The target is a DUF4180 domain-containing protein from Mycetocola.

Target sequence: MRLEEIAEHRVMVLPEIGEYVTTPDGMAELIGSLWGQSVTLVAIPRERLDPEFFRLASGVAGEFLQKLVNYRTPVAIIGDITAEVSASAPLHDFVWESNRGTQVWFEPSLDALRERLRA

Starting nanobody, numbered sequentially along the chain: QVQLVESGGGLVQAGGSLRLSCAASGFTIRDNDMAWFRRAPGKEREFVAAIDAIYGDTFYTDSVKGRFTISRDHAKNTVSLQMNSLRPEDTAVYYCATRNRYTRKDYWGQGTRVTVSA

Here is the predicted structure of the unmutated complex.
Amino acid sequence: MRLEEIAEHRVMVLPEIGEYVTTPDGMAELIGSLWGQSVTLVAIPRERLDPEFFRLASGVAGEFLQKLVNYRTPVAIIGDITAEVSASAPLHDFVWESNRGTQVWFEPSLDALRERLRA
Amino acid sequence: QVQLVESGGGLVQAGGSLRLSCAASGFTIRDNDMAWFRRAPGKEREFVAAIDAIYGDTFYTDSVKGRFTISRDHAKNTVSLQMNSLRPEDTAVYYCATRNRYTRKDYWGQGTRVTVSA
């Protein structure tokens, strides 16, 4: 993983290759990595998410995101999720609503995230 | 001044138990996430367990799940790690750590040594 300063944010960018962060071991590793870094936002490539994350009825997204919100760590999910959003009205609505808030964002690329943070 | 002081380490035989304690001063644990890390000889410091400030959600590294329990006592301003079914692989210096939920600043204790003999 790497740290990137964008405007006033210290962003921890996870690598695309690695265990899913949505598993118990992956979540513990993520939580542990926040320590000592003064991170204000975590950017998570979609490849690091269990595919069940995008099926809202599975409960995976709710459990994962709630724990990060409880840790006061805003999250940006990075990558093209057009196929998933097109296939699921609940996911479409969740992504749309999330992107209007400050805790969970879905961005197609890291550059899109940089644009949002610099605005 | 923020301080964390660990205690409760020592020598124990495999299969035994120890309870580590971390006394916090200069801040309230109510507003801070608390964690235990450990460093085994010749290895990097690794995450063991954490408890979040507000909701008390706990997180454990896989190798300690079901054996270790993190807990906190707001009245004493302490965090504890109950370590059961200890293995030689648990031998390490154990560190208590805190992270402020707003500033994200971390503070670390000096550590307490745990040695698990075969």

Every structure and outcome here is computed, and none has been measured in an experiment.

## Design 1: D57N

Does D57N compromise binding?

Result: Yes, predicted binding is weaker. In the parent (the best design so far), D57 in the binder's CDR2 forms a salt bridge with target K67 and a hydrogen bond to target N70. Asparagine has a similar shape but no charge, and the variant cannot be placed reliably on the target. The salt bridge probably matters in this parent.

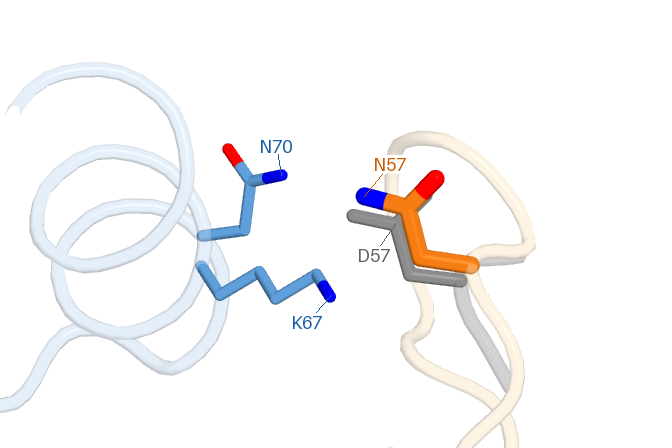
D57N near target K67 and N70, with the old side chain in gray, the new one in orange and target residues in blue. The close-ups each come from a single predicted structure, whose polar contacts are dashed; only those that persist from model to model count as bonds in the text.

## Design 2: D106L

What is the expected effect of D106L on binding?

Result: Little or none is expected, and the parent stays. Binder D106, in CDR3, rests against target W35 and G36 and hydrogen-bonds to the G36 backbone. Leucine keeps only the W35 contact. Either the hydrogen bond is worth little or hydrophobic packing makes up for it.

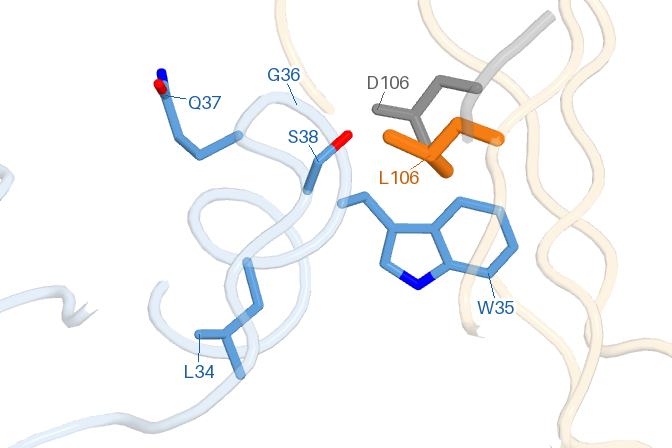
D106L beside target L34, W35 and G36.

## Design 3: R99M and R104Q

In which direction do R99M and R104Q shift affinity?

Result: Sharply downward, by prediction. Both CDR3 arginines hydrogen-bond to the target's backbone, R99 at Y71 and R104 at R72, and R99 also lies against target L34 and W35. Methionine cannot donate such a bond, and glutamine has a shorter reach. No dependable complex emerges, and the cost cannot be divided between the edits.

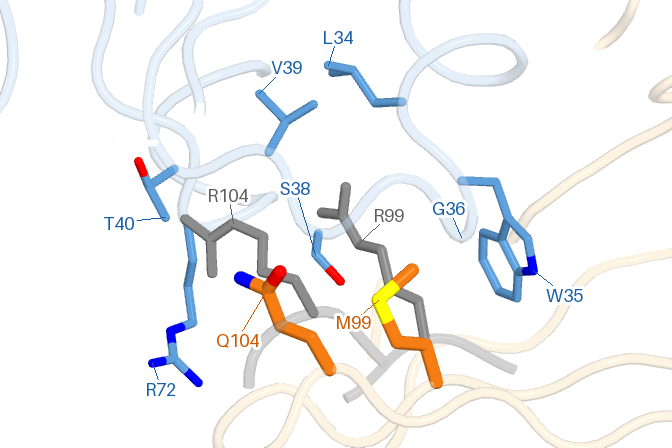
R99M and R104Q with target L34, W35 and R72.

## Design 4: M34Y, Y55H and R99T

Are M34Y, Y55H and R99T bad news for binding?

Result: Yes, modelled binding suffers. In the parent, CDR1 residue M34 only grazes target W35, while CDR2 residue Y55 leans on target N70. Threonine is probably too short to bridge target W35 and Y71 as binder R99 does. The variant's placement is uncertain, however, and any of the three edits could be responsible.

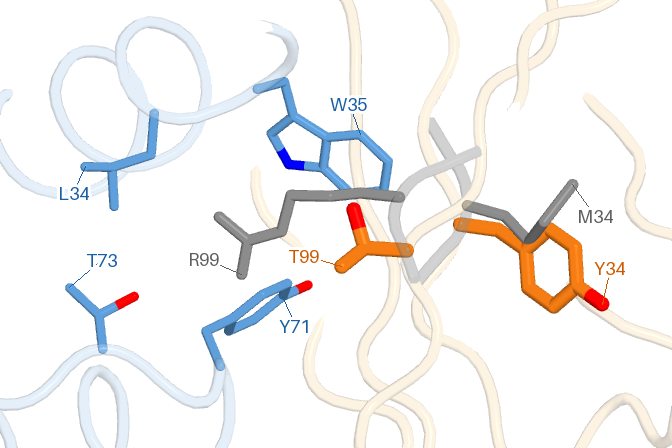
R99T and M34Y near target L34, W35 and Y71.

## Design 5: R99I and R104Q

Do R99I and R104Q damage binding to the target?

Result: They do, and the predicted loss is large. Isoleucine could offer target W35 a hydrophobic surface, but it cannot replace the hydrogen bond from binder R99 to target Y71. The bond from binder R104 to target R72 is also at risk, and no convincing complex forms. Since design 3 shares R104Q, neither design isolates position 99.

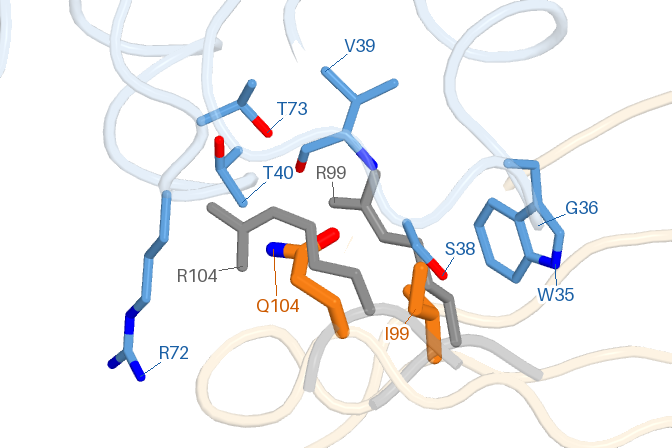
R99I and R104Q with target W35, G36 and R72.

## Design 6: D57N, R99K and R104Q

Can D57N, R99K and R104Q be made without losing binding?

Result: No, binding is expected to drop. Lysine preserves the positive charge at binder position 99, but the salt bridge to target K67 is removed, as is the arginine that reaches the backbone of target R72. The new contacts are unresolved. D57N already hurts this parent alone, so the outcome says little about lysine.

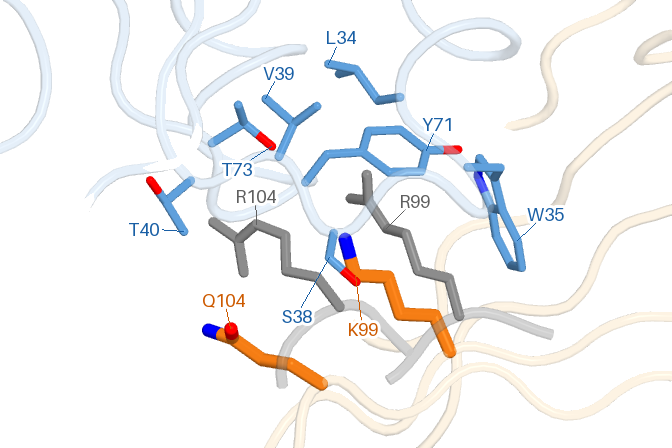
R99K and R104Q near target L34, W35 and Y71.

## Design 7: R99V

Does R99V compromise binding?

Result: Yes, predicted binding is severely compromised. This single edit isolates binder R99, which lies along target L34 and W35 and hydrogen-bonds to the Y71 backbone. With the short, branched valine, the binder finds no reliable position. The site appears to need length, a charged hydrogen-bonding tip, or both.

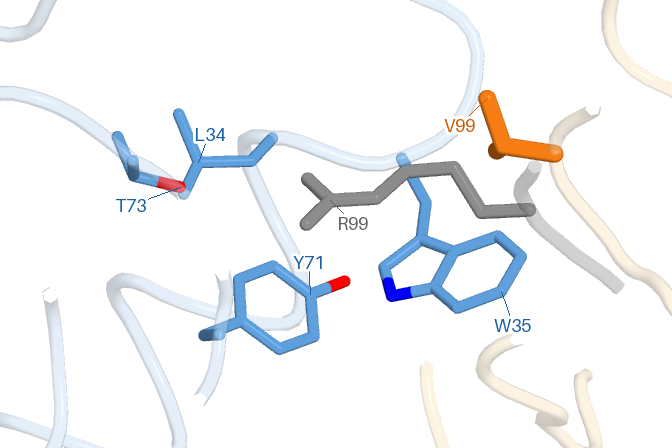
R99V among target L34, W35, Y71 and T73.

## Design 8: D57L

What effect should D57L have on binding?

Result: It is expected to diminish binding greatly. Leucine can make neither the salt bridge to target K67 nor the hydrogen bond to target N70, and the complex becomes uncertain. The loss exceeds that of D57N, suggesting that polarity helps here even without a charge.

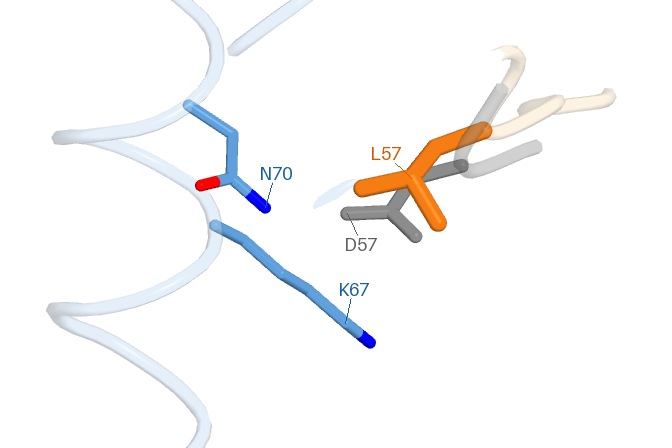
D57L beside target K67 and N70.

## Design 9: R99G, R101T and R104H

Which way do R99G, R101T and R104H move affinity?

Result: Downward, with a steep predicted fall. Three CDR3 arginines go at once, leaving no trustworthy binding mode. Binder R101 sits against target R72, so threonine might ease a repulsion, but glycine strips away the side chain covering target L34 and W35. Design 7 suggests that losing R99 could be enough, though histidine may also miss the backbone of target R72.

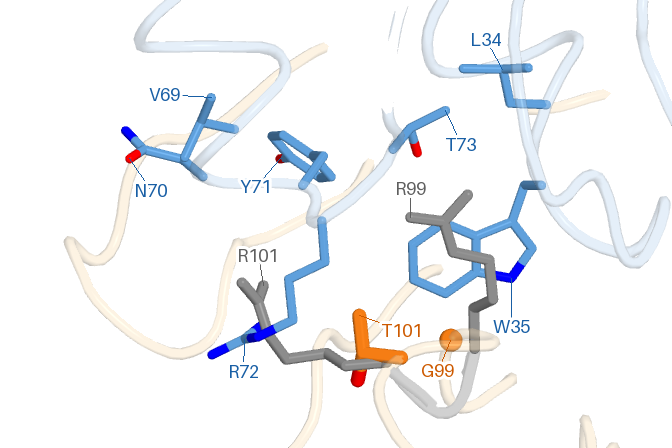
R101T and R99G with target L34, W35, Y71 and R72.

## Design 10: A97Y

Is A97Y bad news for binding?

Result: Yes, computed binding weakens, so the starting design remains the parent. Binder A97, at the base of CDR3, sits directly against target W35. Its methyl group probably leaves room for the large indole ring, whereas tyrosine would compete for that space. The variant's position is too uncertain to confirm this.

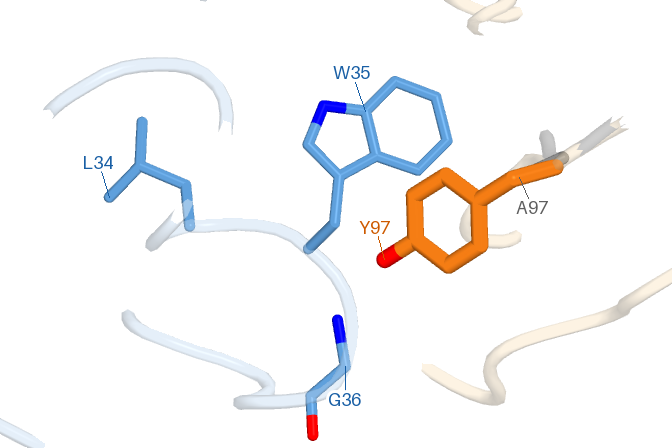
A97Y laid onto the parent's pose, near target L34, W35 and G36.

## Design 11: M34S

Does M34S damage binding to the target?

Result: It does not; predicted binding improves, and this design becomes the parent. Serine, like methionine, only brushes target W35, so direct contact does not explain the gain. Elsewhere, binder R99 now meets target Y71, and binder R101 gains a backbone hydrogen bond with target R72. The smaller CDR1 residue may let the neighboring loop settle differently.

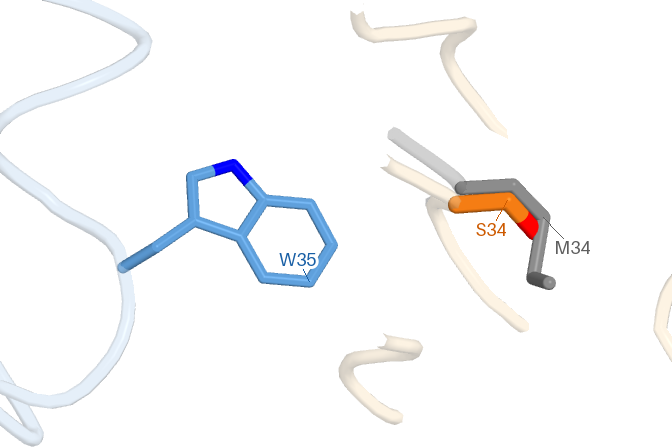
M34S near target W35.

## Design 12: R101I

Can R101I be made without worrying about binding?

Result: Yes, binding is predicted to improve, and R101I is carried forward. Arginine here puts a positive charge next to target R72, whereas isoleucine keeps the packing without the repulsion. The backbone hydrogen bond goes, but target R72 gains salt bridges with binder D33 and D52 and contact with binder I54. Removing the competing charge plausibly frees it for these partners.

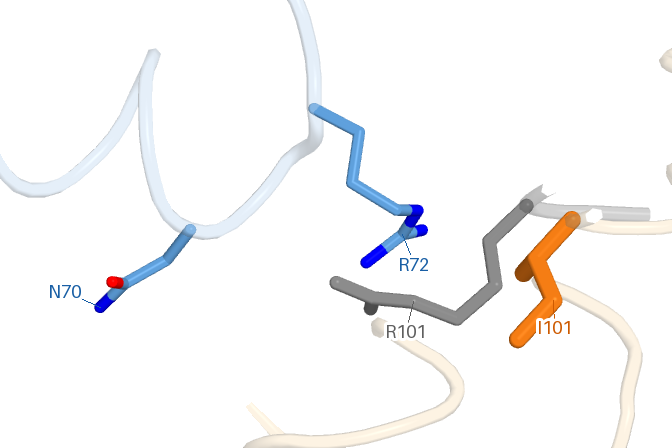
R101I beside target N70 and R72.

## Design 13: S34T, A97K and R104Q

Do S34T, A97K and R104Q compromise binding?

Result: Yes, modelled binding falls heavily, with no clear placement on the target. S34T is a modest change at a marginal contact. A97K puts a long, charged chain where alanine fits against target W35, and R104Q shortens the residue bonded to the backbone of target R72. These two are the likelier causes, but neither is isolated.

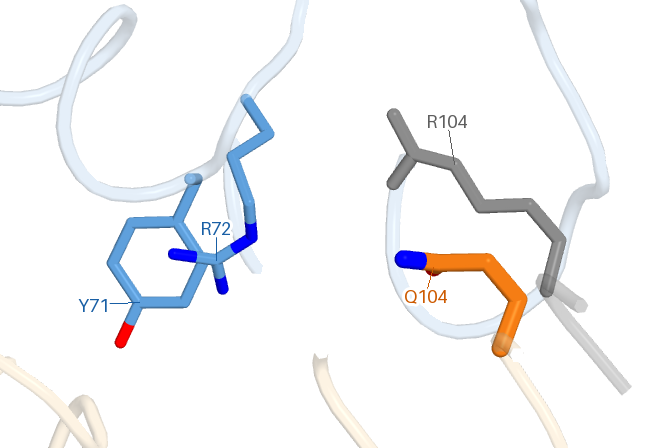
R104Q near target Y71 and R72.

## Design 14: N32H, Y55E and R99I

What is the expected effect of N32H, Y55E and R99I?

Result: Binding is expected to be much weaker. Binder position 32 makes no lasting target contact before or after, E55 still meets target N70, and I99 still meets target W35. Some contacts appear elsewhere, but binder D33 and D52 lose their salt bridges to target R72. That loss may contribute, and the resemblance to R99V makes R99I a suspect.

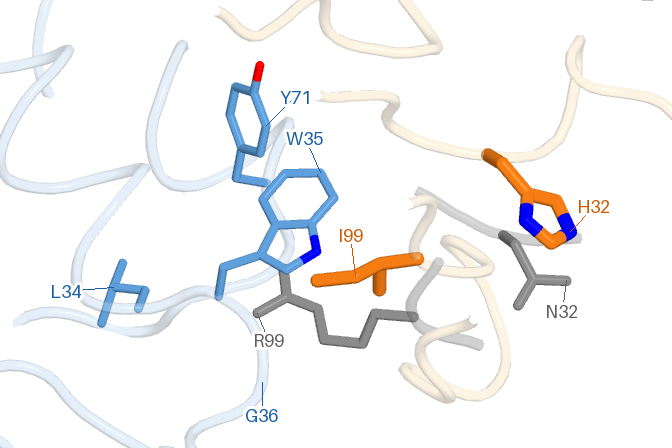
R99I and N32H with target L34, W35, G36 and Y71.

## Design 15: D33N, D57N and D106E

In which direction do D33N, D57N and D106E shift affinity?

Result: Upward; predicted affinity rises, and all three edits join the parent. In CDR1, N33 stays against target W35 and Y71 but trades the salt bridge with target R72 for a hydrogen bond to the N70 backbone. The longer binder E106 keeps the bond to target G36 and also reaches W35. Binder D52 and I54 shift their contacts toward target N70.

No single edit can take the credit. Binder D57 has no salt bridge in this parent and only skims target N70, which may explain why D57N is tolerated here but not in design 1.

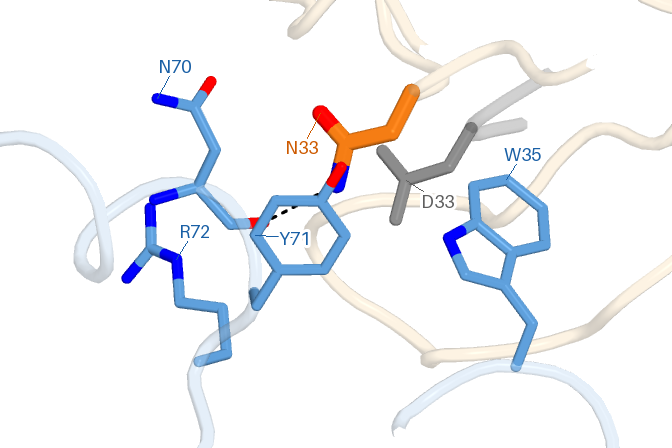
D33N among target W35, N70, Y71 and R72.

## Design 16: A35F and A50S

Are A35F and A50S bad news for binding?

Result: Yes, predicted binding suffers badly. Binder A35, in CDR1, sits against target W35, while A50, in CDR2, lies at the edge of target I31 and Y71. Phenylalanine probably crowds the tryptophan, and serine adds a hydroxyl near a hydrophobic surface. With both edits present and no reliable complex, the cause stays open.

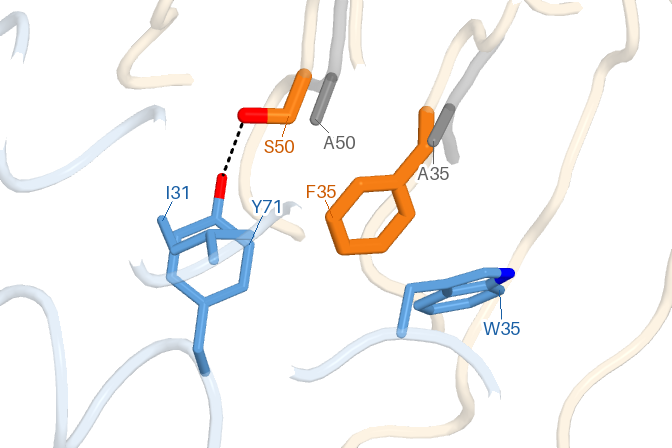
A35F and A50S near target I31, W35 and Y71.

## Design 17: Y55D and R99K

Do Y55D and R99K damage binding to the target?

Result: They do not; computed binding improves, and both are kept. Binder Y55 rests on target Q66 in the parent, whereas D55 hydrogen-bonds to target N70. Binder K99 stays against target W35 and bonds to the backbone of target L34 instead of Y71. Lysine plausibly suits the site because it retains a long chain and a positive tip, although the gain could come from either edit.

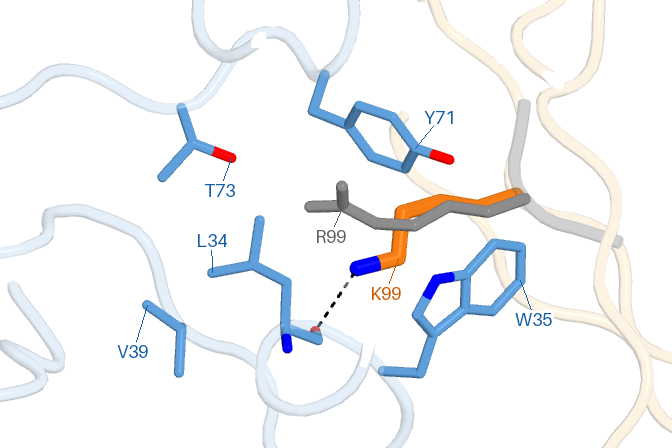
R99K with target L34, W35 and Y71.

## Design 18: N100D

Can N100D be made without losing binding?

Result: Yes, binding is expected to hold about steady, and the parent is retained. Neither asparagine nor aspartate at this CDR3 position makes persistent contact with the target, which probably explains why the added charge matters so little.

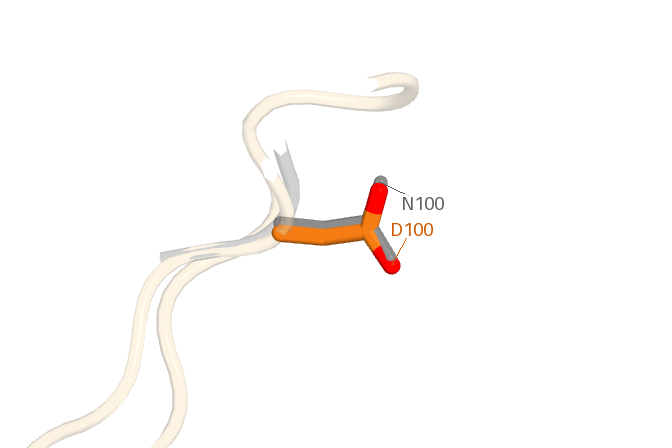
N100D, with no target residue close enough to be drawn.

## Design 19: A50G and R104N

Do A50G and R104N compromise binding?

Result: Yes, predicted binding is far weaker. Glycine gives up alanine's light contact with target I31 and Y71. Asparagine only just reaches target Y71 and R72, losing arginine's hydrogen bond to the R72 backbone. Target W35 also loses contact with binder N33 while gaining binder W108. The missing bond is a plausible cause, but extra flexibility from glycine could contribute.

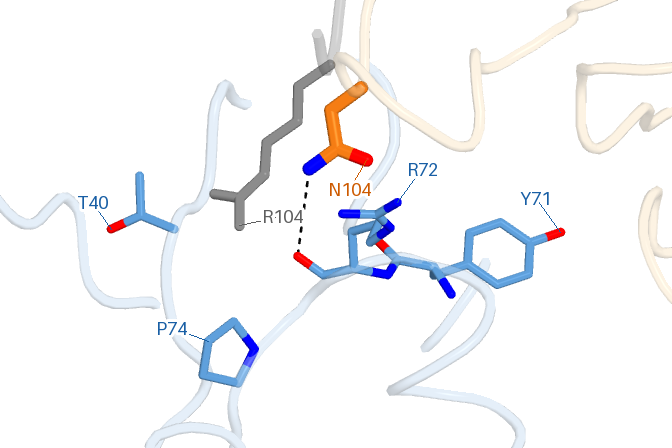
R104N near target T40, Y71, R72 and P74.

## The final design

Design 17 is the best overall and is predicted to bind far better than the starting nanobody. It carries D33N, M34S, Y55D, D57N, R99K, R101I and D106E.

Final sequence: QVQLVESGGGLVQAGGSLRLSCAASGFTIRDNNSAWFRRAPGKEREFVAAIDAIDGNTFYTDSVKGRFTISRDHAKNTVSLQMNSLRPEDTAVYYCATKNIYTRKEYWGQGTRVTVSA

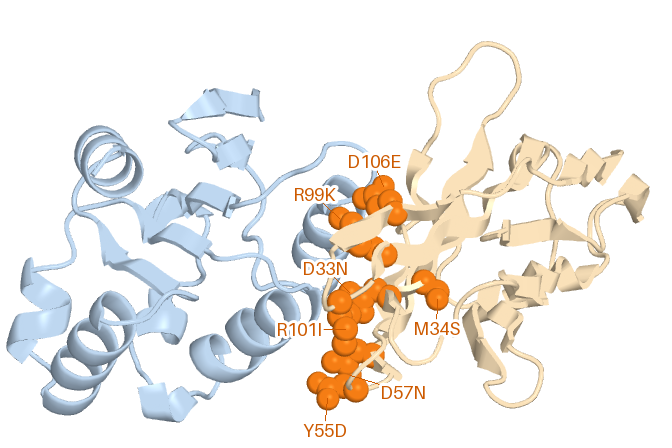
The final complex, with the target in pale blue, the binder in pale orange and the side chains that differ from the start as orange spheres.

## What this target wants

The predictions favor a binder that surrounds target W35 without crowding it. Small A35 and A97 leave room, while binder N33, F37, K99 and E106 also contact it. Framework aromatics cover the target's helices, F47 at A28 and G32, and F59 around M27, I31, K67 and Y71, though neither is edited here.

In CDR3, they favor a long, positive side chain at 99 that can reach the target's backbone, and an uncharged, hydrophobic one at 101 beside target R72. Binder R104 is best kept: every design replacing it fares worse, although it is never changed alone. Positions 100 and 106 appear more tolerant.

Around target N70, the favored binder offers hydrogen-bonding groups at 33, 52 and 55. Serine is preferred to methionine at binder position 34, and a negative charge at 57 seems valuable while it pairs with target K67.

The predictions argue against bulk at binder positions 35 and 97, short or uncharged residues at 99, leucine at 57, and a positive charge at 101.